The target is the Co-chaperone DjlA N-terminal domain-containing protein from a Myxococcales bacterium.

Target sequence: MHDLYEGIELSKGQTEWICRGLLDLAAVDGIHENEYALIGEFYASSGGDPGDLSSLEGKFDLKAAAAALSAGGEAAVEAFLISCYLLIYADGNHSDPERKRIGEYADAFGISAEGLSKLHLKARLYLLEMLAAGLRNKDAVREVAGAELGLSADEIAGSMTKED

Starting minibinder sequence: SERERLAELARELAELVRAGDEEGIREFVRKHFDDPVEAVRAYLYMQIAFLLAGIGPMEKAQEAARIIEEIFEKQ

Predicted structure:
């Protein structure tokens, strides 16, 4: 199911903080055109004007973001961290500098390294679930989950066999 | 790079899916993908984009999965 985003309603201000954070993450390796476009689509789907996205660049104050996102409870913080992982998976690059930056966000949000690791796995397993739900070619699903999501053979098998 | 090309193709596929252009999806998949693994990779990137951007229902994204399977159905 959509547990990753189930029941999460973001305020306008929280949406802006998420966009600022996604832009901050993308800037670690230099913002790629595809990343910028995806962040713009997120902003637009949440009621923002994507033409104004550039005004949010360089505006991610981590302490202020933690306060604003935590004000709605842990769901918004978790949604932000999951969105960060989705962004770096969307272009096929999961760089060490980007992973390190996400860890810094988690620290500021009071999320333990173990808690972050669980959110990362949750995002990847959700993507595997969606992939497997749409496709019967299980060999292709397993290959893509390993290659693109970095899931181990055991993690893939555990997820897919539980549905049988 | 190959991953950038694949991400670009996935975004084009997403636009066809959002438009409900089933024949366009079929032509696109036939044109750009030689085997099912490559098509499934593009489908994954498209799915991530739908999920991240909050654009459209996930059932609509799964229309592409059905078409990919029809095209690469083994005999």
């Amino acid at each position: 199911m959509h547990d990753l985003y189930e029941g999460i309603e973001l305020s306008k201000g929280q949406t802006e903080w998420i966009c600022r954070g996604l832009l901050d993450l993308a800037a670690v390796d230099g913002i790629h055109e595809n990343e910028y476009a995806l962040i713009g689509e997120f902003y637009a789907s949440s009621g923002g004007d994507p033409g104004d996205l550039s005004s949010l660049e360089g505006k991610f104050d981590l302490k202020a973001a933690a306060a604003a996102l935590s004000a709605g409870g842990e769901a918004a913080v978790e949604a932000f961290l999951i969105s960060c992982y989705l962004l770096i998976y969307a272009d096929g690059n999961h760089s060490d500098p980007e992973r390190k930056r996400i860890g810094e966000y988690a620290d500021a949000f009071g999320i333990s390294a173990e808690g972050l690791s669980k959110l990362h796995l949750k995002a990847r397993l959700y993507l595997l679930e969606m992939l497997a739900a749409g496709l019967r070619n299980k060999d292709a699903v397993r290959e893509v989950a390993g290659a693109e999501l970095g899931l181990s053979a055991d993690e893939i098998a555990g997820s897919m066999t539980k549905e049988d | 790079s190959e991953r950038e090309r694949l991400a670009e193709l996935a975004r084009e596929l997403a636009e066809l899916v959002r438009a409900g252009d089933e024949e366009g999806i079929r032509e696109f998949v036939r044109k750009h993908f030689d085997d099912p693994v490559e098509a499934v990779r593009a489908y994954l990137y498209m799915q991530i984009a739908f999920l991240l951007a909050g654009i459209g229902p996930m059932e609509k994204a799964q229309e592409a999965a059905r078409i990919i399977e029809e095209i690469f159905e083994k005999q």

Every structure and binding effect here is computed rather than measured, and could be mistaken.

We begin in the binder's third helix with Ala53 to Ile, and here's the deal: predicted binding is about the same. Alanine rests against the target's Glu41 and hydrogen-bonds through its backbone to the target's Ser45. Isoleucine does both too. A backbone bond needs no particular side chain, and the extra carbons find no new partner, so the starting design remains the current lead.

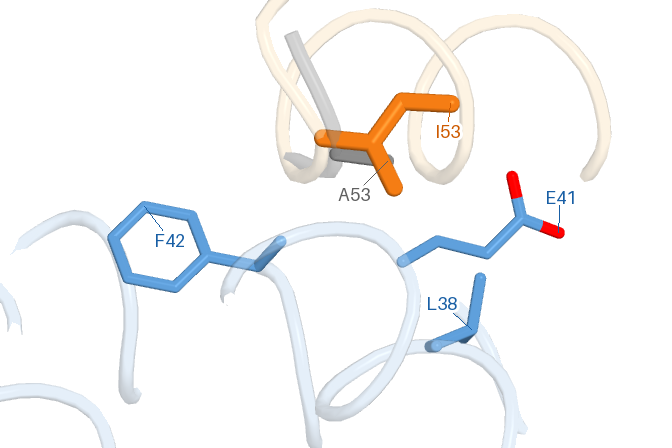
Ala53 to Ile beside the target's Leu38, Glu41 and Phe42, with the old side chain gray, the new one orange and target residues blue. Here and below, any dashes link polar atoms that lie close in one sampled model; a bond that most other predictions lack is treated as absent in the text.

One would expect the Gln62 to Ile variant, in the fourth helix, to bind just as tightly as the current lead. Glutamine only grazes the target's Ala133, and isoleucine makes no lasting contact. Little is given up and nothing replaces it, so glutamine stays.

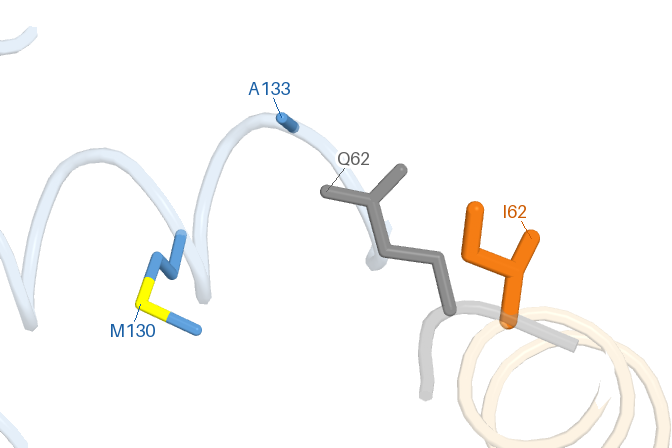
Gln62 to Ile near the target's Met130 and Ala133.

Glu8 to Asp, in the first helix, is predicted to be inconsequential for binding. Glutamate brushes the target's Asn34, while the shorter aspartate hydrogen-bonds to it. Why no gain? Perhaps a bond at the rim merely replaces those both groups could make with water. We keep glutamate.

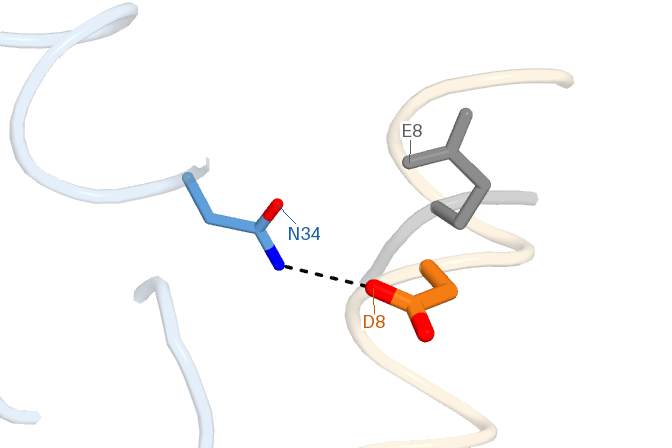
Glu8 to Asp with the target's Asn34.

Here's the deal with Tyr45 to Phe, in the third helix: it is modelled to bind about equally well. Tyrosine lies against the target's Gly92 and Glu148 and hydrogen-bonds to the latter. Phenylalanine lacks the hydroxyl and loses that bond, but its ring keeps both neighbors. The hydroxyl seems dispensable, though removing it earns nothing, and tyrosine stays.

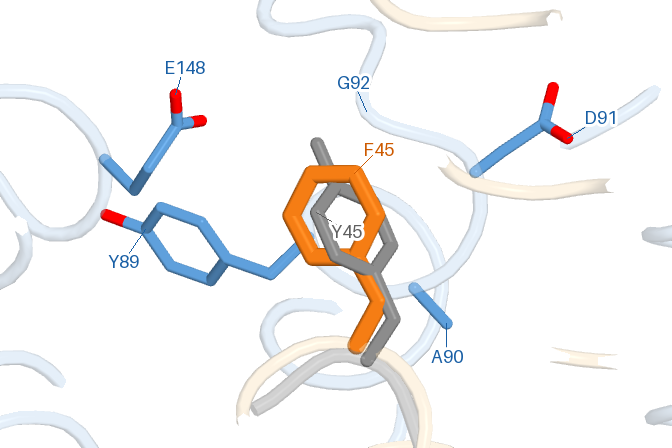
Tyr45 to Phe among the target's Tyr89, Gly92 and Glu148.

With Glu4 to Ser, in the first helix, we would expect binding to match the current lead. A glancing contact with the target's His32 gives way to an equally faint one with its Asp91. Neither side chain really engages, and the substitution is set aside.

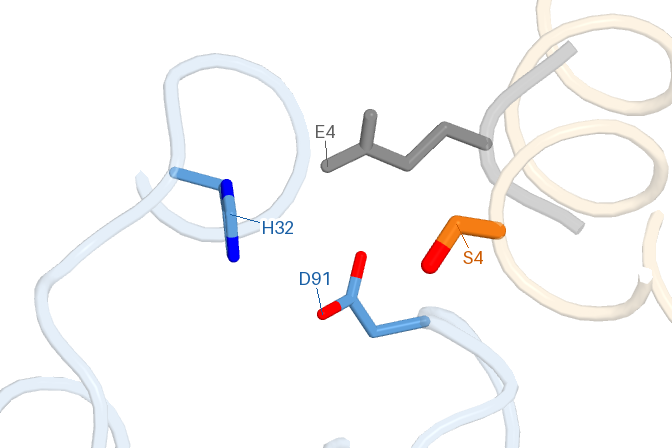
Glu4 to Ser near the target's His32 and Asp91.

In the third helix, Ala49 to Leu makes no real difference to predicted binding. Alanine hardly reaches the target's Leu38, whereas leucine settles against it. Pairing two leucines is reasonable chemistry, but this added contact is evidently not enough, and we retain alanine.

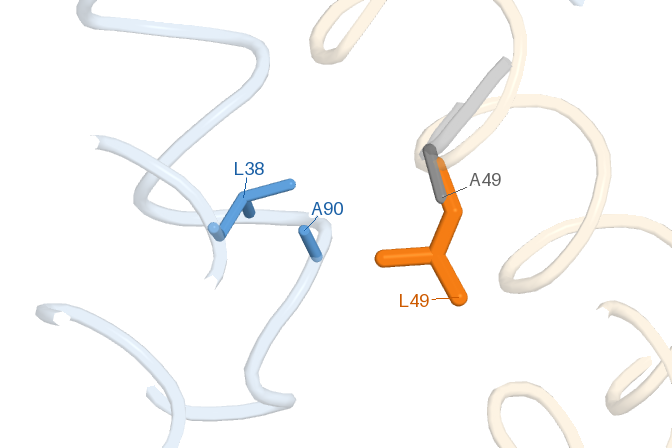
Ala49 to Leu with the target's Leu38 and Ala90.

Now Gln47 to Phe, on the same helix, and the story is that computed binding stays about level. Glutamine leans on the target's Met130. The ring keeps that contact and adds the target's Leu127, a suitably nonpolar partner, but the binder's Met58 loses touch with Met130. The two changes may cancel, and the current lead stands.

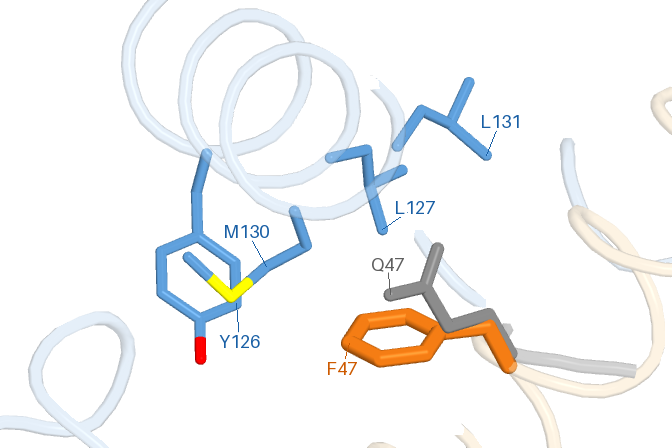
Gln47 to Phe among the target's Tyr126, Leu127, Met130 and Leu131.

The Glu4 to Asp variant should hold the target as tightly as the current lead, by prediction. Like serine, aspartate drifts from the target's His32 to skim its Asp91. Shortening the side chain has little effect with or without the charge, which suggests a tolerant position. Glutamate stays.

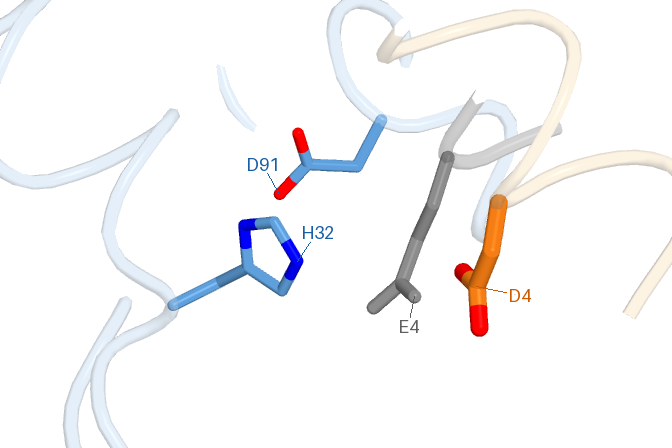
Glu4 to Asp near the target's His32 and Asp91.

Next door, Arg3 to Leu is neutral for modelled binding. Arginine touches the target's Gly92 and forms a salt bridge with its Glu148, and leucine keeps only the Gly92 contact. The binder's Arg41 also pairs with Glu148, which may be why this bridge can be spared. We leave arginine in place.

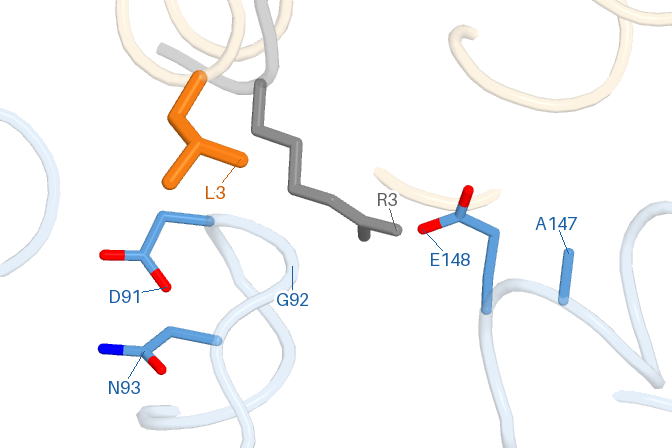
Arg3 to Leu near the target's Gly92 and Glu148.

So here's the deal with Glu69 to Asp, in the fourth helix: it is predicted to bind better. Glutamate sits against the target's loop residues Leu135 and Arg136, and hydrogen-bonds to the backbone of Arg136 and Asn137. Aspartate gives up the Asn137 bond and keeps the rest. Meanwhile the binder's Ile68 meets the target's Leu135, and the binder's Leu44 reaches the target's Leu127, although that also happens in neutral variants.

Plausibly the shorter acid lets the helix sit closer to the loop, with less flexibility to lose on binding. This variant becomes the current lead, and Asp69 is carried forward.

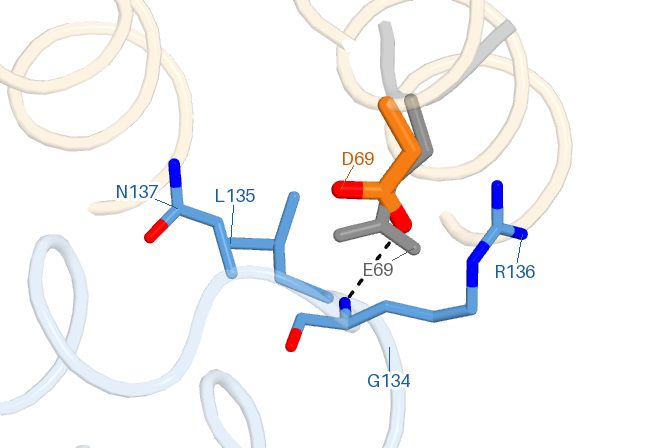
Glu69 to Asp beside the target's Leu135, Arg136 and Asn137.

One would expect the Gln62 to Phe variant to bind more tightly than the current lead. Glutamine has no lasting partner here, but phenylalanine lies across the target's Ala133 and Gly134. Such small residues leave an open stretch of helix that a flat ring can cover. Isoleucine made no such contact in the starting design, so reach and shape probably matter beyond greasiness.

The third helix adjusts too: the binder's Gln47 gains a hydrogen bond to the backbone of the target's Leu127, and its Tyr45 meets the target's Tyr89, while its Leu51 and Leu52 give up some packing. The current lead now carries Phe62 and Asp69.

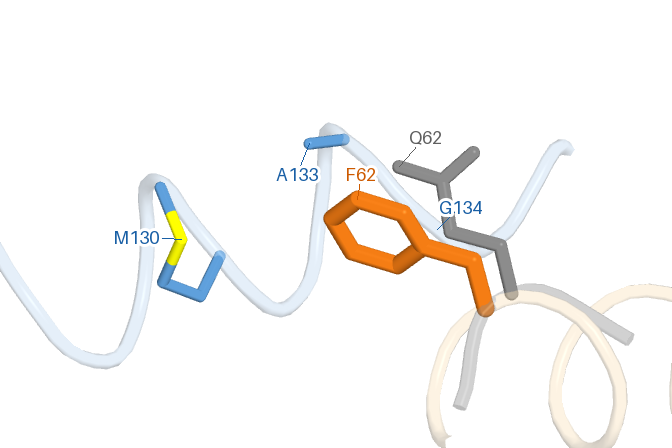
Gln62 to Phe with the target's Met130, Ala133 and Gly134.

Ala7 to Ile, in the first helix, leaves predicted binding essentially unchanged. Alanine touches the target's Asp91, and isoleucine extends to its Asn34 as well. Both are polar and offer little to a hydrocarbon, and the binder's Tyr45 loses some packing, so we keep alanine.

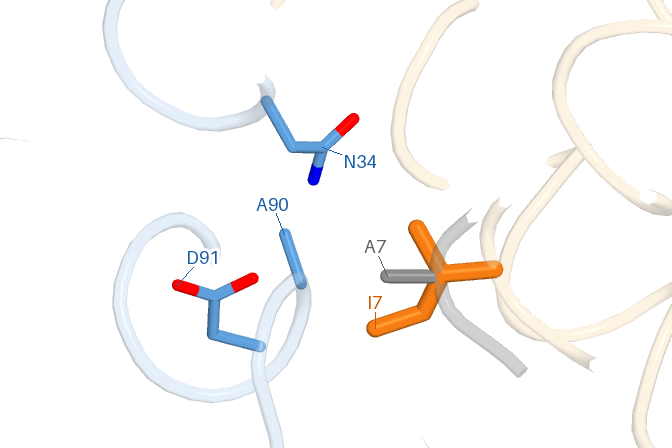
Ala7 to Ile near the target's Asn34, Ala90 and Asp91.

Here's how Arg30 to Glu, in the second helix, comes out: it is predicted to bind worse. Neither residue keeps contact with the target, so direct contacts don't explain this. Reversing the charge might disturb the binder's own helices, or be unwelcome near a target that is acidic overall. Arginine stays.

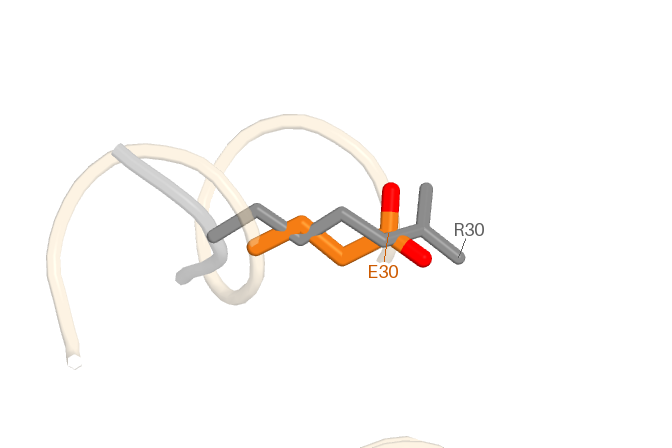
Arg30 to Glu, with no target residue close enough to draw.

We would expect Glu73 to Leu, late in the fourth helix, to bind about as tightly as the current lead. Glutamate forms a salt bridge with the target's Arg136, while leucine nestles against Arg136 and Asn137. Packing apparently makes up for an exposed charge pair without surpassing it, and we retain glutamate.

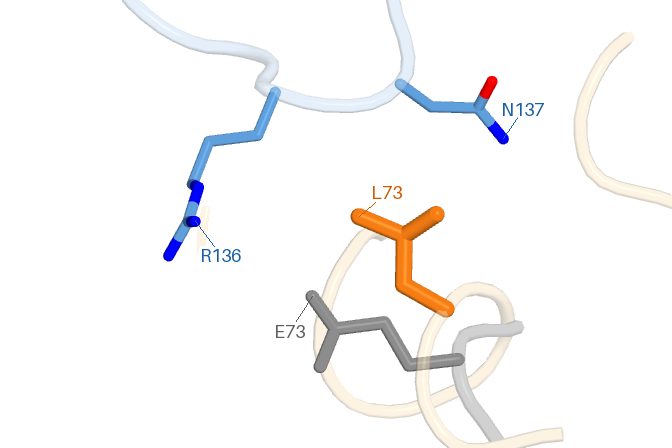
Glu73 to Leu with the target's Arg136 and Asn137.

Asp69 to Met is very harmful to predicted binding. Methionine still touches the target's Leu135, but both the packing and the backbone hydrogen bond with its Arg136 disappear, and the binder's Ile68 comes away from Leu135. A long nonpolar side chain is a poor partner for a backbone amide, which likely accounts for much of the loss. Aspartate stays.

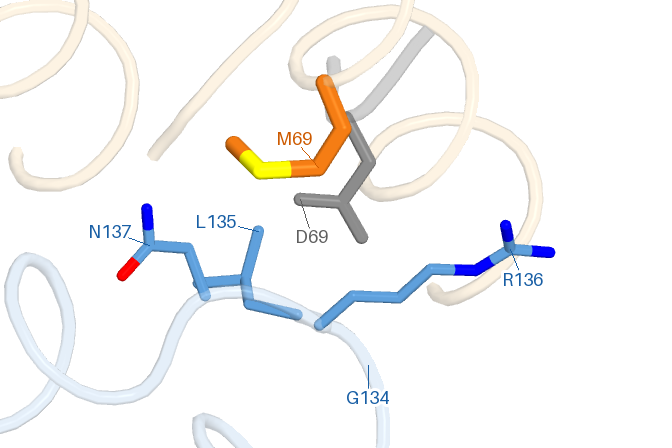
Asp69 to Met beside the target's Leu135, Arg136 and Asn137.

And the deal with Lys31 to Arg, in the second helix? Modelled binding is worse. The charge is conserved, and neither side chain holds on to the target. At a distance, the binder's Tyr45 loses packing and its Gln47 loses the bond to the target's Leu127, but the contacts don't reveal why. We keep lysine.

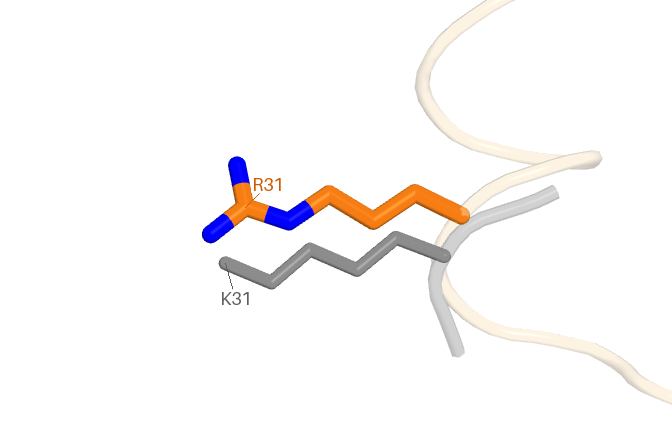
Lys31 to Arg, with no target residue near enough to show.

One would expect the Leu52 to Phe variant, in the third helix, to bind just as tightly as the current lead. Leucine rests on the target's Ser83, Leu86 and Leu87. Phenylalanine leaves Leu87, reaches the target's Leu22, Leu38 and Phe42, and gains a backbone hydrogen bond to its His2. This greasy pocket has room for a ring, but the binder's Tyr45 loses packing, possibly offsetting the benefit. Leucine stays.

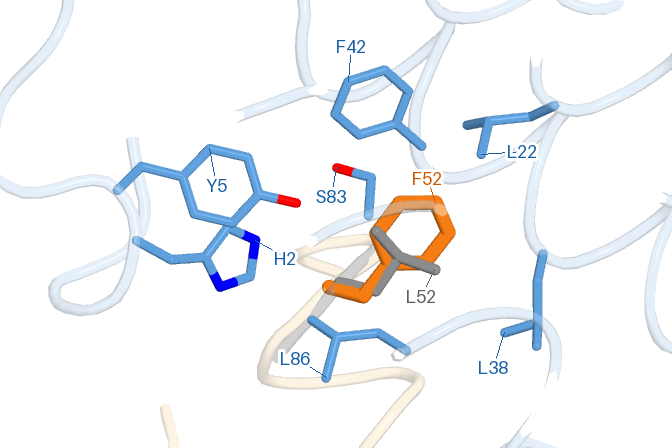
Leu52 to Phe among the target's His2, Leu22, Leu38, Phe42, Ser83 and Leu86.

Asp69 to Thr is detrimental to computed binding. Threonine stays against the target's Arg136, but loses the backbone hydrogen bond and the contact with its Leu135. Being small and polar is not sufficient, then. Across the residues tried, the loop seems to prefer a carboxylate, ideally on a short side chain, and we keep aspartate.

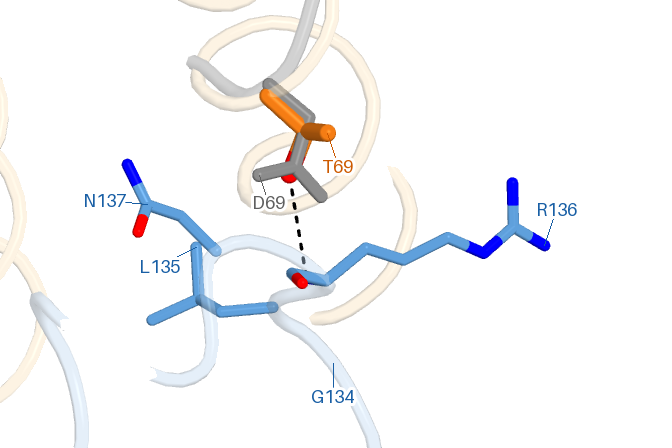
Asp69 to Thr beside the target's Leu135, Arg136 and Asn137.

Here's the deal with Arg66 to Leu, in the fourth helix: it is predicted to bind worse. Both side chains only skim the target's Gly134, so the local contact offers no explanation. The binder's Gln47 again loses its bond to the target's Leu127, which may point to an indirect shift. Arginine stays.

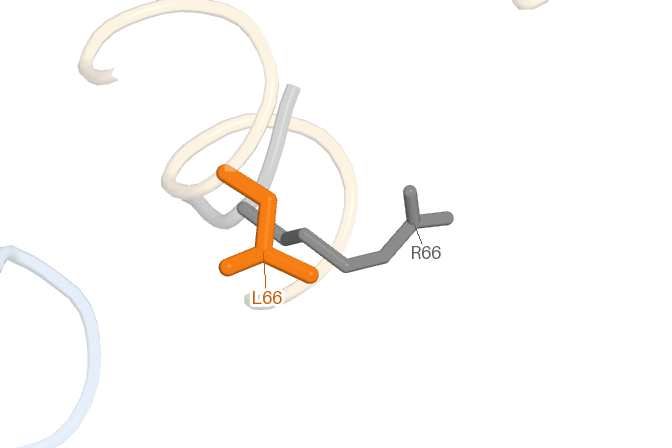
Arg66 to Leu, with no target residue within drawing range.

That leaves the variant combining Glu69 to Asp and Gln62 to Phe as the best overall. It is predicted to bind far better than the starting design, with a confidently modelled interface.

Final sequence: SERERLAELARELAELVRAGDEEGIREFVRKHFDDPVEAVRAYLYMQIAFLLAGIGPMEKAFEAARIIDEIFEKQ

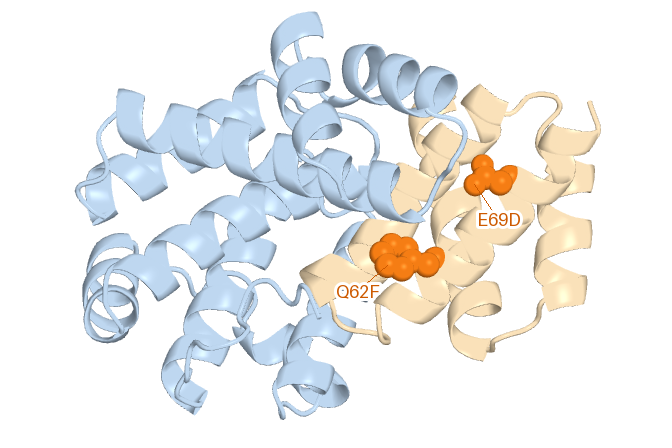
The whole final complex, with the target pale blue, the binder pale orange and the side chains that differ from the start as orange spheres.

So what does this target want? The predictions favor a third helix with a largely nonpolar face. The binder's Val40, Tyr43 and Leu44 cover the target's surface around Leu131, Leu135 and Val144, while its Ile48, Leu51 and Leu52 cover the surface around Leu86, Tyr89 and Met130. Most of these were never varied, so their importance is inferred from the structures. Alongside them, the binder's Arg41 pairs with the target's Glu148, and position 45 takes either tyrosine or phenylalanine.

The predicted gains come from the fourth helix: a flat aromatic ring at 62 over the target's Ala133 and Gly134, and a short acid at 69 bonded to the backbone of its Arg136. Extra bulk at 7, 47, 49, 52 or 53 brings no predicted advantage, and neither do the substitutions at 3, 4, 8 and 73. The predictions argue against methionine above all at 69, and against threonine there too. They also favor keeping the binder's Arg30, Lys31 and Arg66, even though these have little or no contact with the target.